# Side chains at the interface of a minibinder and VapC

The binder covers a largely helical surface of the bacterial ribonuclease VapC, where hydrophobic side chains and a short stretch of accessible backbone lie among charged residues. All the structures here are computed models, and the binding outcomes are predictions drawn from them rather than measurements.

Target sequence: MNVFVDTSAILAVLDAGDTNHAQAKAFWEKTVGAGEGLVCHNYILVETSAVILRRLGVEAVRVFEHDIVPVLRLVWVTSEVHESAASAHLLASRRTLSLVDCASFEIMRRIGIRSAFAFDRHFQEYGHELLPG

Starting minibinder, 91 residues: MSNKEIAKELKERLEEIFKEFEENKDPNDEDDLDEYFYKQRLAIKEILAGKKVRGTPFIRKDEDGIMVFEYHASGGLKAEVSAYSVKVTAE

Predicted complex (target, then binder):
């Protein structure tokens, strides 16, 4: 089973101070232990790295890059995906819905992934199964 | 090999790295801390990979605000590393 991984999930796993840490840690352990595919895209990596740096500092960024990223399967955001995501982002006109979210939805649609490991309700609002739930 | 035996090997190695850091390095120097945590994370990954054990890396702060790197694996195997301590347990 392939599951899309959002910034919110990665932050929740890495940072014990995150409200969702316990749920995220449990899901991560089950998913990695089962050998299931954890998929994200390069915009998630940029967004996540920036948030980790601000929240936890550069040592945490080293943990992210060396210990978390290698577990993930990276999908590259193409110009076509970007253009579709940008159009959806502007059309939605919602302050809380980011370009990264829209790129995530477009990639999930294109590669046929319906489930997201995330704590961002936008995934559920846009018709995706939100894990761990 | 049991999780208790893995924990013993891990503890011995991590304590060795910690003693070298404690004796030869400055916990207030960012470069020294960086090298120390890198060595600790690498040791954890190498030992666990050699035993085909996987775990979850994460970070917390203790009561004094000190950063603690944690690695939790199956069977209750846990490694906790900071600039001031190493702890390894197994169930």
């Amino acid at each position: 089973m392939n599951v899309f991984v959002d910034t919110s999930a990665i932050l929740a796993v890495l940072d014990a101070g995150d409200t969702n840490h316990a749920q995220a840690k449990a899901f991560w352990e089950k998913t990695v232990g089962a050998g299931e595919g954890l998929v994200c895209h390069n915009y998630i990596l940029v967004e996540t790295s920036a948030v980790i740096l601000r929240r936890l500092g550069v040592e945490a960024v080293r943990v992210f890059e060396h210990d978390i990223v290698p577990v993930l399967r990276l999908v590259w955001v193409t110009s076509e995906v970007h253009e579709s995501a940008a159009s959806a982002h502007l059309l939605a006109s919602r302050r809380t819905l980011s370009l990264v979210d829209c790129a995530s939805f477009e990639i999930m649609r294109r590669i046929g992934i319906r489930s997201a490991f995330a704590f961002d309700r936008h995934f559920q609002e846009y018709g995706h199964e939100l894990l761990p739930g | 090999m049991s999780n208790k035996e893995i924990a013993k090997e891990l503890k011995e190695r991590l304590e060795e790295i910690f003693k070298e850091f404690e004796e030869n390095k400055d916990p207030n120097d960012e470069d020294d801390l960086d090298e120390y945590f890198y060595k600790q994370r690498l040791a954890i990954k190498e030992i666990l990979a050699g035993k085909k054990v996987r775990g979850t890396p994460f970070i917390r702060k203790d009561e004094d605000g000190i950063m603690v790197f944690e690695y939790h694996a199956s069977g209750g195997l846990k490694a906790e590393v900071s600039a001031y301590s190493v702890k390894v347990t197994a169930e």

The binder's second helix presents D34, R41 and K45 to a patch formed by target E59, R62, V63, H66 and D67. Its first strand runs past target W28 toward L14 and A16, whose backbone hydrogen-bonds to that of binder I59. Its second strand adds F69 against target V63 and H72 against target K25. Each round makes one substitution in the baseline, meaning the best design so far.

## The second helix and the first strand

Let's start with R41W, in the second helix: it leaves predicted binding about the same. The arginine forms salt bridges with target E59 and D67 and rests against V63. Tryptophan instead lies against target H66 and D67, hydrogen-bonding to the latter, and binder Y71 also gains a hydrogen bond to D67. The new contacts plausibly offset the lost charge pairs, and the baseline keeps R41.

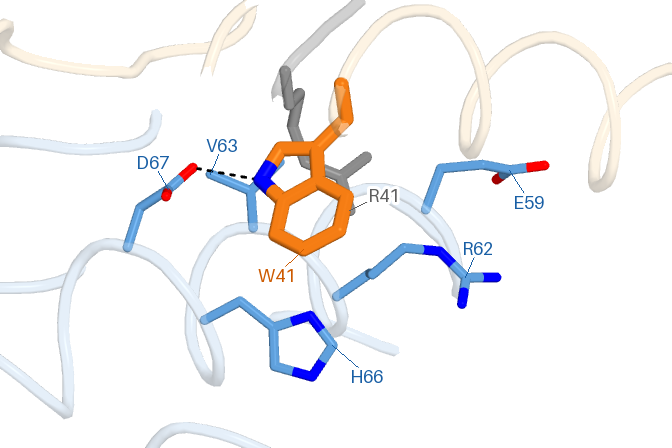
R41W, with the old side chain in gray, the new one in orange, and target E59, R62, V63, H66 and D67 in blue. Throughout, dashed lines are the polar contacts of just the one model drawn; some don't hold up in repeat predictions, and the text doesn't count them.

Swap in F58Y on the first strand and the binder is predicted to be weaker. Phenylalanine sits among target L14, A16, H21 and K25, while the tyrosine variant cannot be placed reliably. The added hydroxyl may lack room or a polar partner, though there is no dependable structure to check. F58 stays.

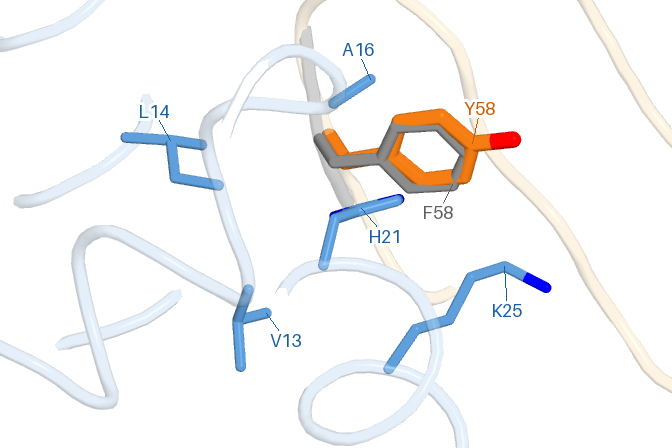
F58Y beside target V13, L14, A16, H21 and K25.

When D34N is introduced into the second helix, predicted binding improves. Aspartate makes a salt bridge with target R62 but also sits near the negative charge of E59. Asparagine stays against R62 and hydrogen-bonds to it. In this background, relieving the repulsion may be worth more than the salt bridge. D34N enters the baseline.

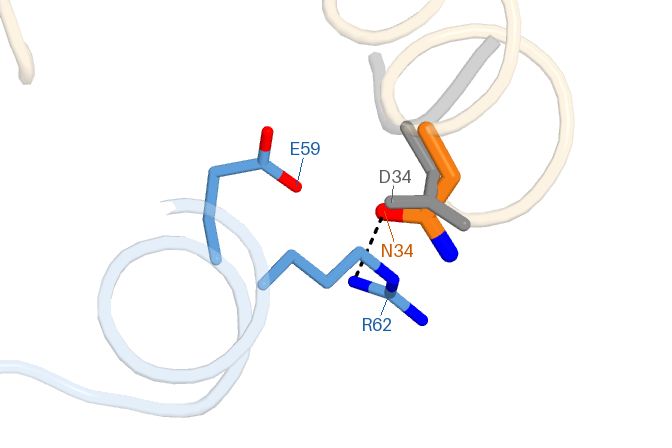
D34N with target E59 and R62.

## The rim near target V58

Following E30K, earlier in the same helix, modelled binding is essentially unaltered. Glutamate only grazes target V58, and lysine finds no lasting partner, so the reversed charge probably lies too far out to matter. The baseline is unchanged.

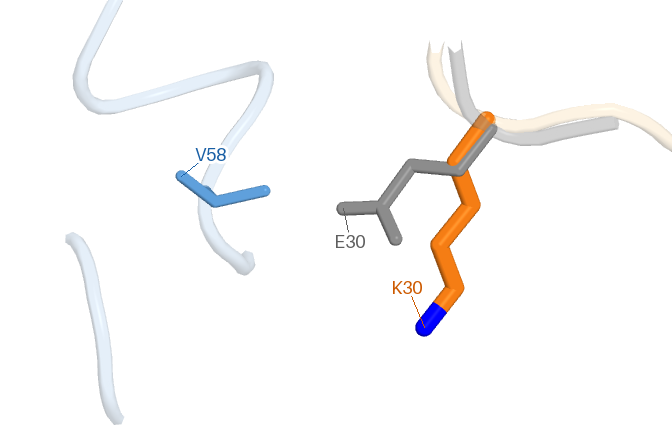
E30K near target V58.

Now take E30T: it makes no appreciable difference to predicted binding. Threonine gives up the glancing contact with target V58 and makes no persistent one of its own. Acidic, basic and small neutral side chains all fare alike, which suggests a tolerant position. E30 is retained.

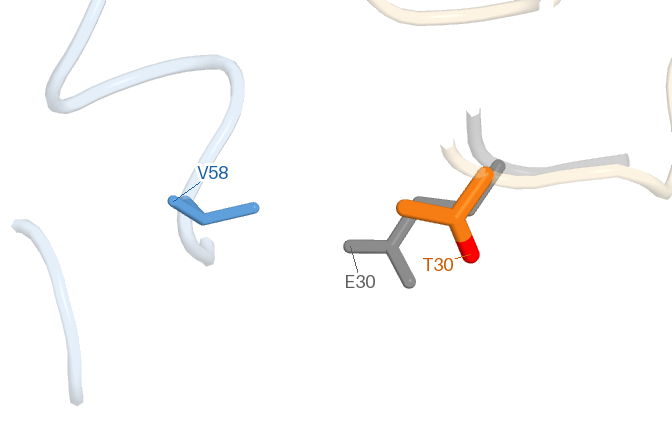
E30T near target V58.

## The strands against target K25, W28 and E29

Put H72E into the second strand and the expected result is a weaker binder. In the baseline, histidine lies against target K25 and hydrogen-bonds to it. Glutamate replaces both interactions with a salt bridge. A charge pair must compete with water, and this one may not repay the loss of the ring's contact. H72 stays.

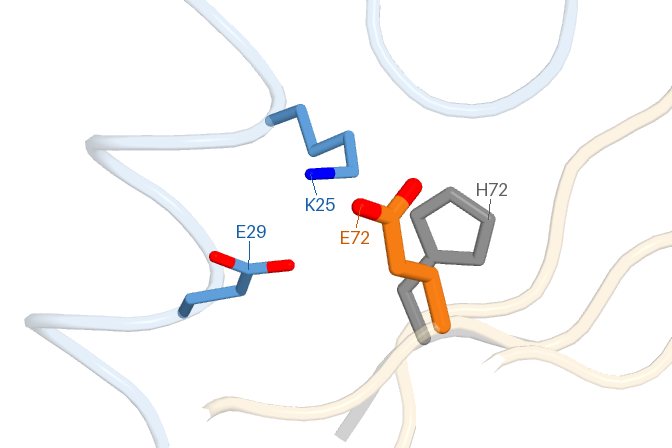
H72E with target K25 and E29.

When F58Y is tried on the baseline carrying N34, predicted binding declines sharply. Phenylalanine still nestles among target L14, A16, H21 and K25, and tyrosine again yields no trustworthy arrangement of the complex. A loss in both backgrounds strengthens the inference that the hydroxyl is unwelcome, and F58 is kept.

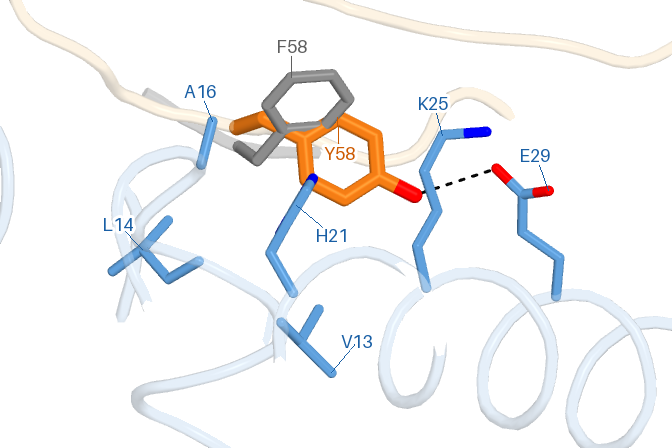
F58Y beside target V13, L14, A16, H21, K25 and E29.

Following T56L, on the first strand, computed binding is greatly reduced. Threonine fits against target K25 and W28 and hydrogen-bonds to E29. Leucine is larger and has no hydroxyl, so crowding or the missing bond could be responsible, but its placement is too uncertain to tell. The substitution is dropped.

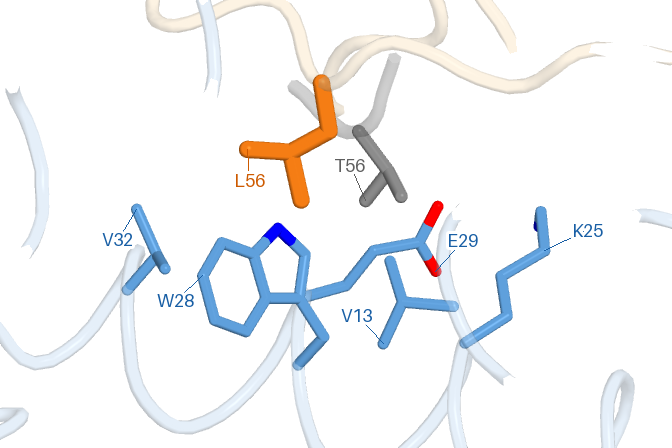
T56L among target V13, K25, W28, E29 and V32.

Let's talk about T56F: it badly hurts predicted binding. Threonine's contacts with target K25, W28 and E29 give way to a complex with no well-defined geometry. An aromatic ring beside a tryptophan can be favorable, but this site seems to call for something compact and polar. T56 remains.

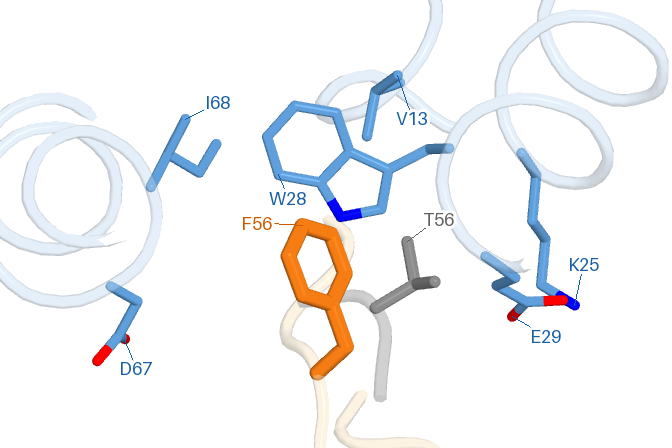
T56F with target V13, K25, W28, E29, D67 and I68.

## The loop before the first strand

Swap in G55Y and the model gives a stronger binder. The loop glycine merely brushes target W28, whereas tyrosine lies against D67 and hydrogen-bonds to it. Nearby, binder P57 gains contact with target V63 and I68, although binder R41 and K45 lose their salt bridges to D67 in this model. The added surface and hydrogen bond apparently outweigh that cost. G55Y joins D34N in the baseline.

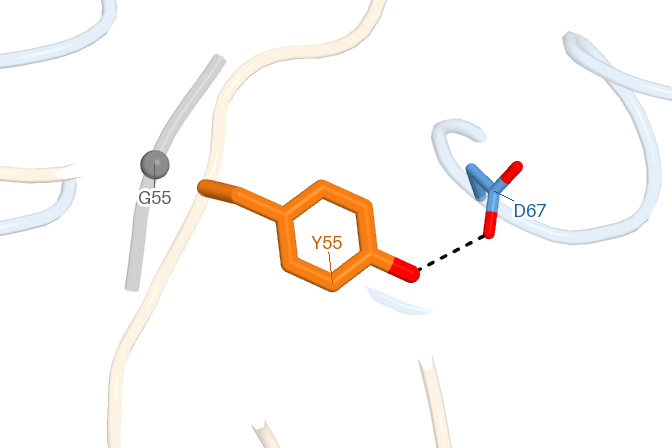
G55Y beside target D67.

When R54W is introduced next door, predicted binding holds steady. Arginine skims target V32 and G33, while tryptophan settles more fully against V32. That hydrophobic contact brings no evident benefit, and the contacts do not explain why. The baseline keeps R54.

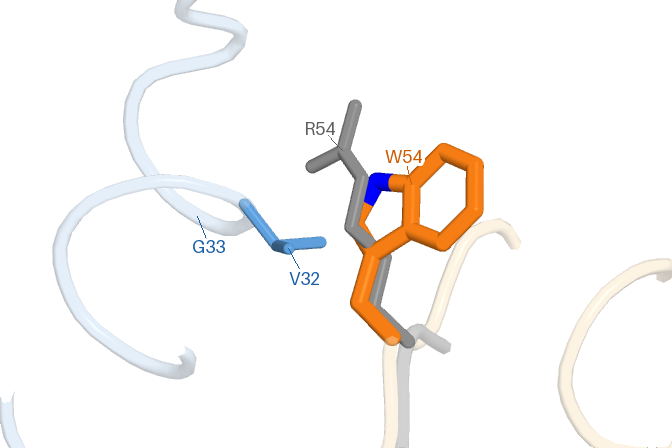
R54W near target V32 and G33.

## Across the helix and strand contacts

Following Y38E, in the second helix, predicted binding is enhanced. Tyrosine has no consistent contact with the target, while glutamate lies against target R62. Their opposite charges may help, although no salt bridge is modelled between them. Binder R41 also moves its salt bridge from target E59 to D67 and picks up H66, so the gain could partly reflect that rearrangement. Y38E is carried forward.

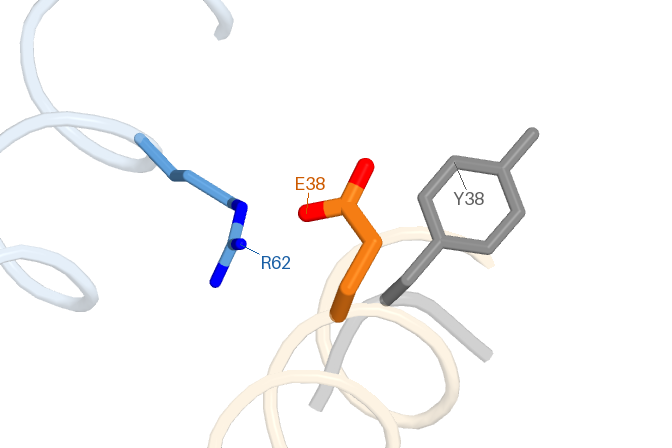
Y38E beside target R62.

Consider F58W, back on the first strand: it weakens predicted binding. Tryptophan keeps phenylalanine's contacts with target L14, H21 and K25 but loses A16, and binder H72 loses its hold on target K25. The hydrogen bond from binder T56 to target E29 goes too. As with tyrosine, the side chain may be too large for the site, so F58 stays.

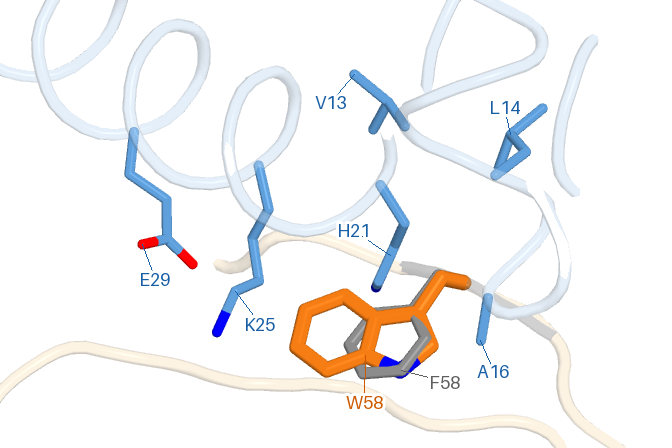
F58W among target V13, L14, A16, H21, K25 and E29.

Swap in N34D, restoring the starting helix residue, and the design is expected to bind much like the baseline. Asparagine by now rests against target E59. Aspartate brings back both the salt bridge to target R62 and the like charge near E59. Asparagine's earlier advantage therefore seems to depend on context, since it fades with binder Y55 and E38 present. N34 is retained.

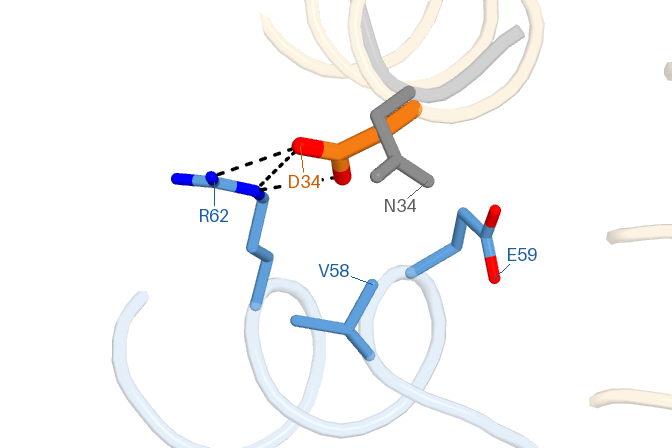
N34D with target V58, E59 and R62.

When F69I is introduced into the second strand, modelled binding declines. Phenylalanine spans target E59 and V63, while isoleucine reaches only V63. Binder M67 takes up contact with E59, but binder K45 loses its hydrogen bond to the target H66 backbone and its salt bridge to D67. The broad ring may help seat the neighboring helix, and F69 stays.

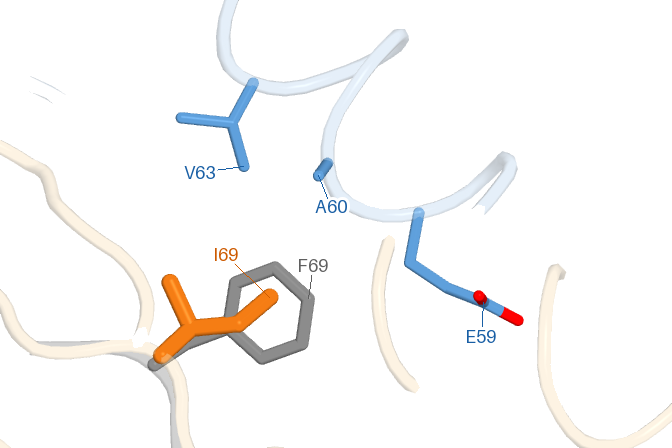
F69I beside target E59, A60 and V63.

Following T56S, on the first strand, predicted binding falls steeply. Threonine presses against target W28 and E29 and hydrogen-bonds to E29, whereas serine hardly reaches either. Binder K45 also loses its bonds to target H66 and D67, and binder F58 shifts from target L14 to V13. Serine keeps the hydroxyl, so threonine's methyl group probably fills space and orients that hydroxyl. The baseline keeps T56.

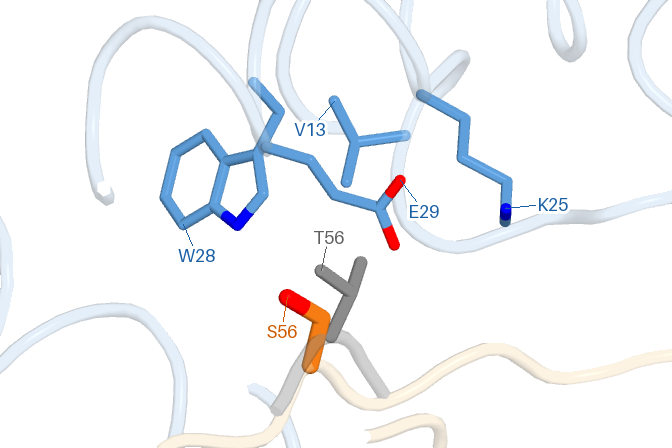
T56S with target V13, K25, W28 and E29.

## The whole interface

The best design overall carries D34N, Y38E and G55Y. It is predicted to bind far better than the start, and its interface is modelled with confidence.

Final sequence: MSNKEIAKELKERLEEIFKEFEENKDPNDEDDLNEYFEKQRLAIKEILAGKKVRYTPFIRKDEDGIMVFEYHASGGLKAEVSAYSVKVTAE

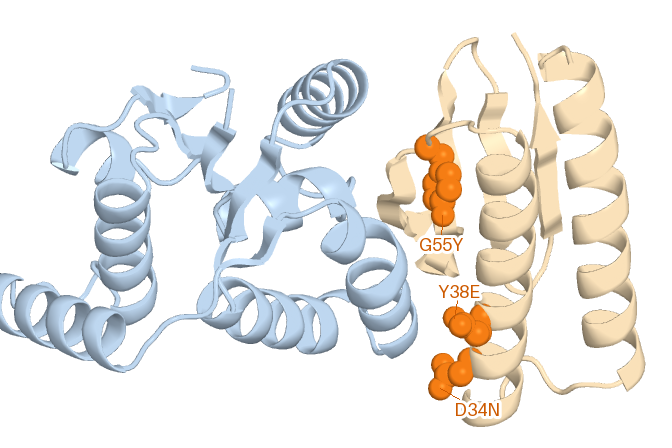
The final complex, with the target in pale blue, the binder in pale orange and the side chains that differ from the start as orange spheres.

The predictions favor a closely fitted first strand. Binder position 56 wants threonine against target W28 and E29, with leucine, phenylalanine and even serine all far worse. Position 58 wants phenylalanine rather than tyrosine or tryptophan, next to the backbone bonds from binder I59 to target L14 and A16. On the second strand, the rings of F69 and H72 are preferred to isoleucine and glutamate, respectively.

Around the target's charged patch, the models favor a tyrosine at binder position 55 reaching target D67, and a glutamate at 38 beside target R62. Binder R41 and K45 both pair with target D67 in the final model, although tryptophan does about as well at 41 in the starting design. Neutral asparagine at 34 matches or beats aspartate, depending on the background, and positions 30 and 54 tolerate the substitutions tried. What the predictions discourage is changing the size of the snug strand residues, or trading a ring contact there for a salt bridge.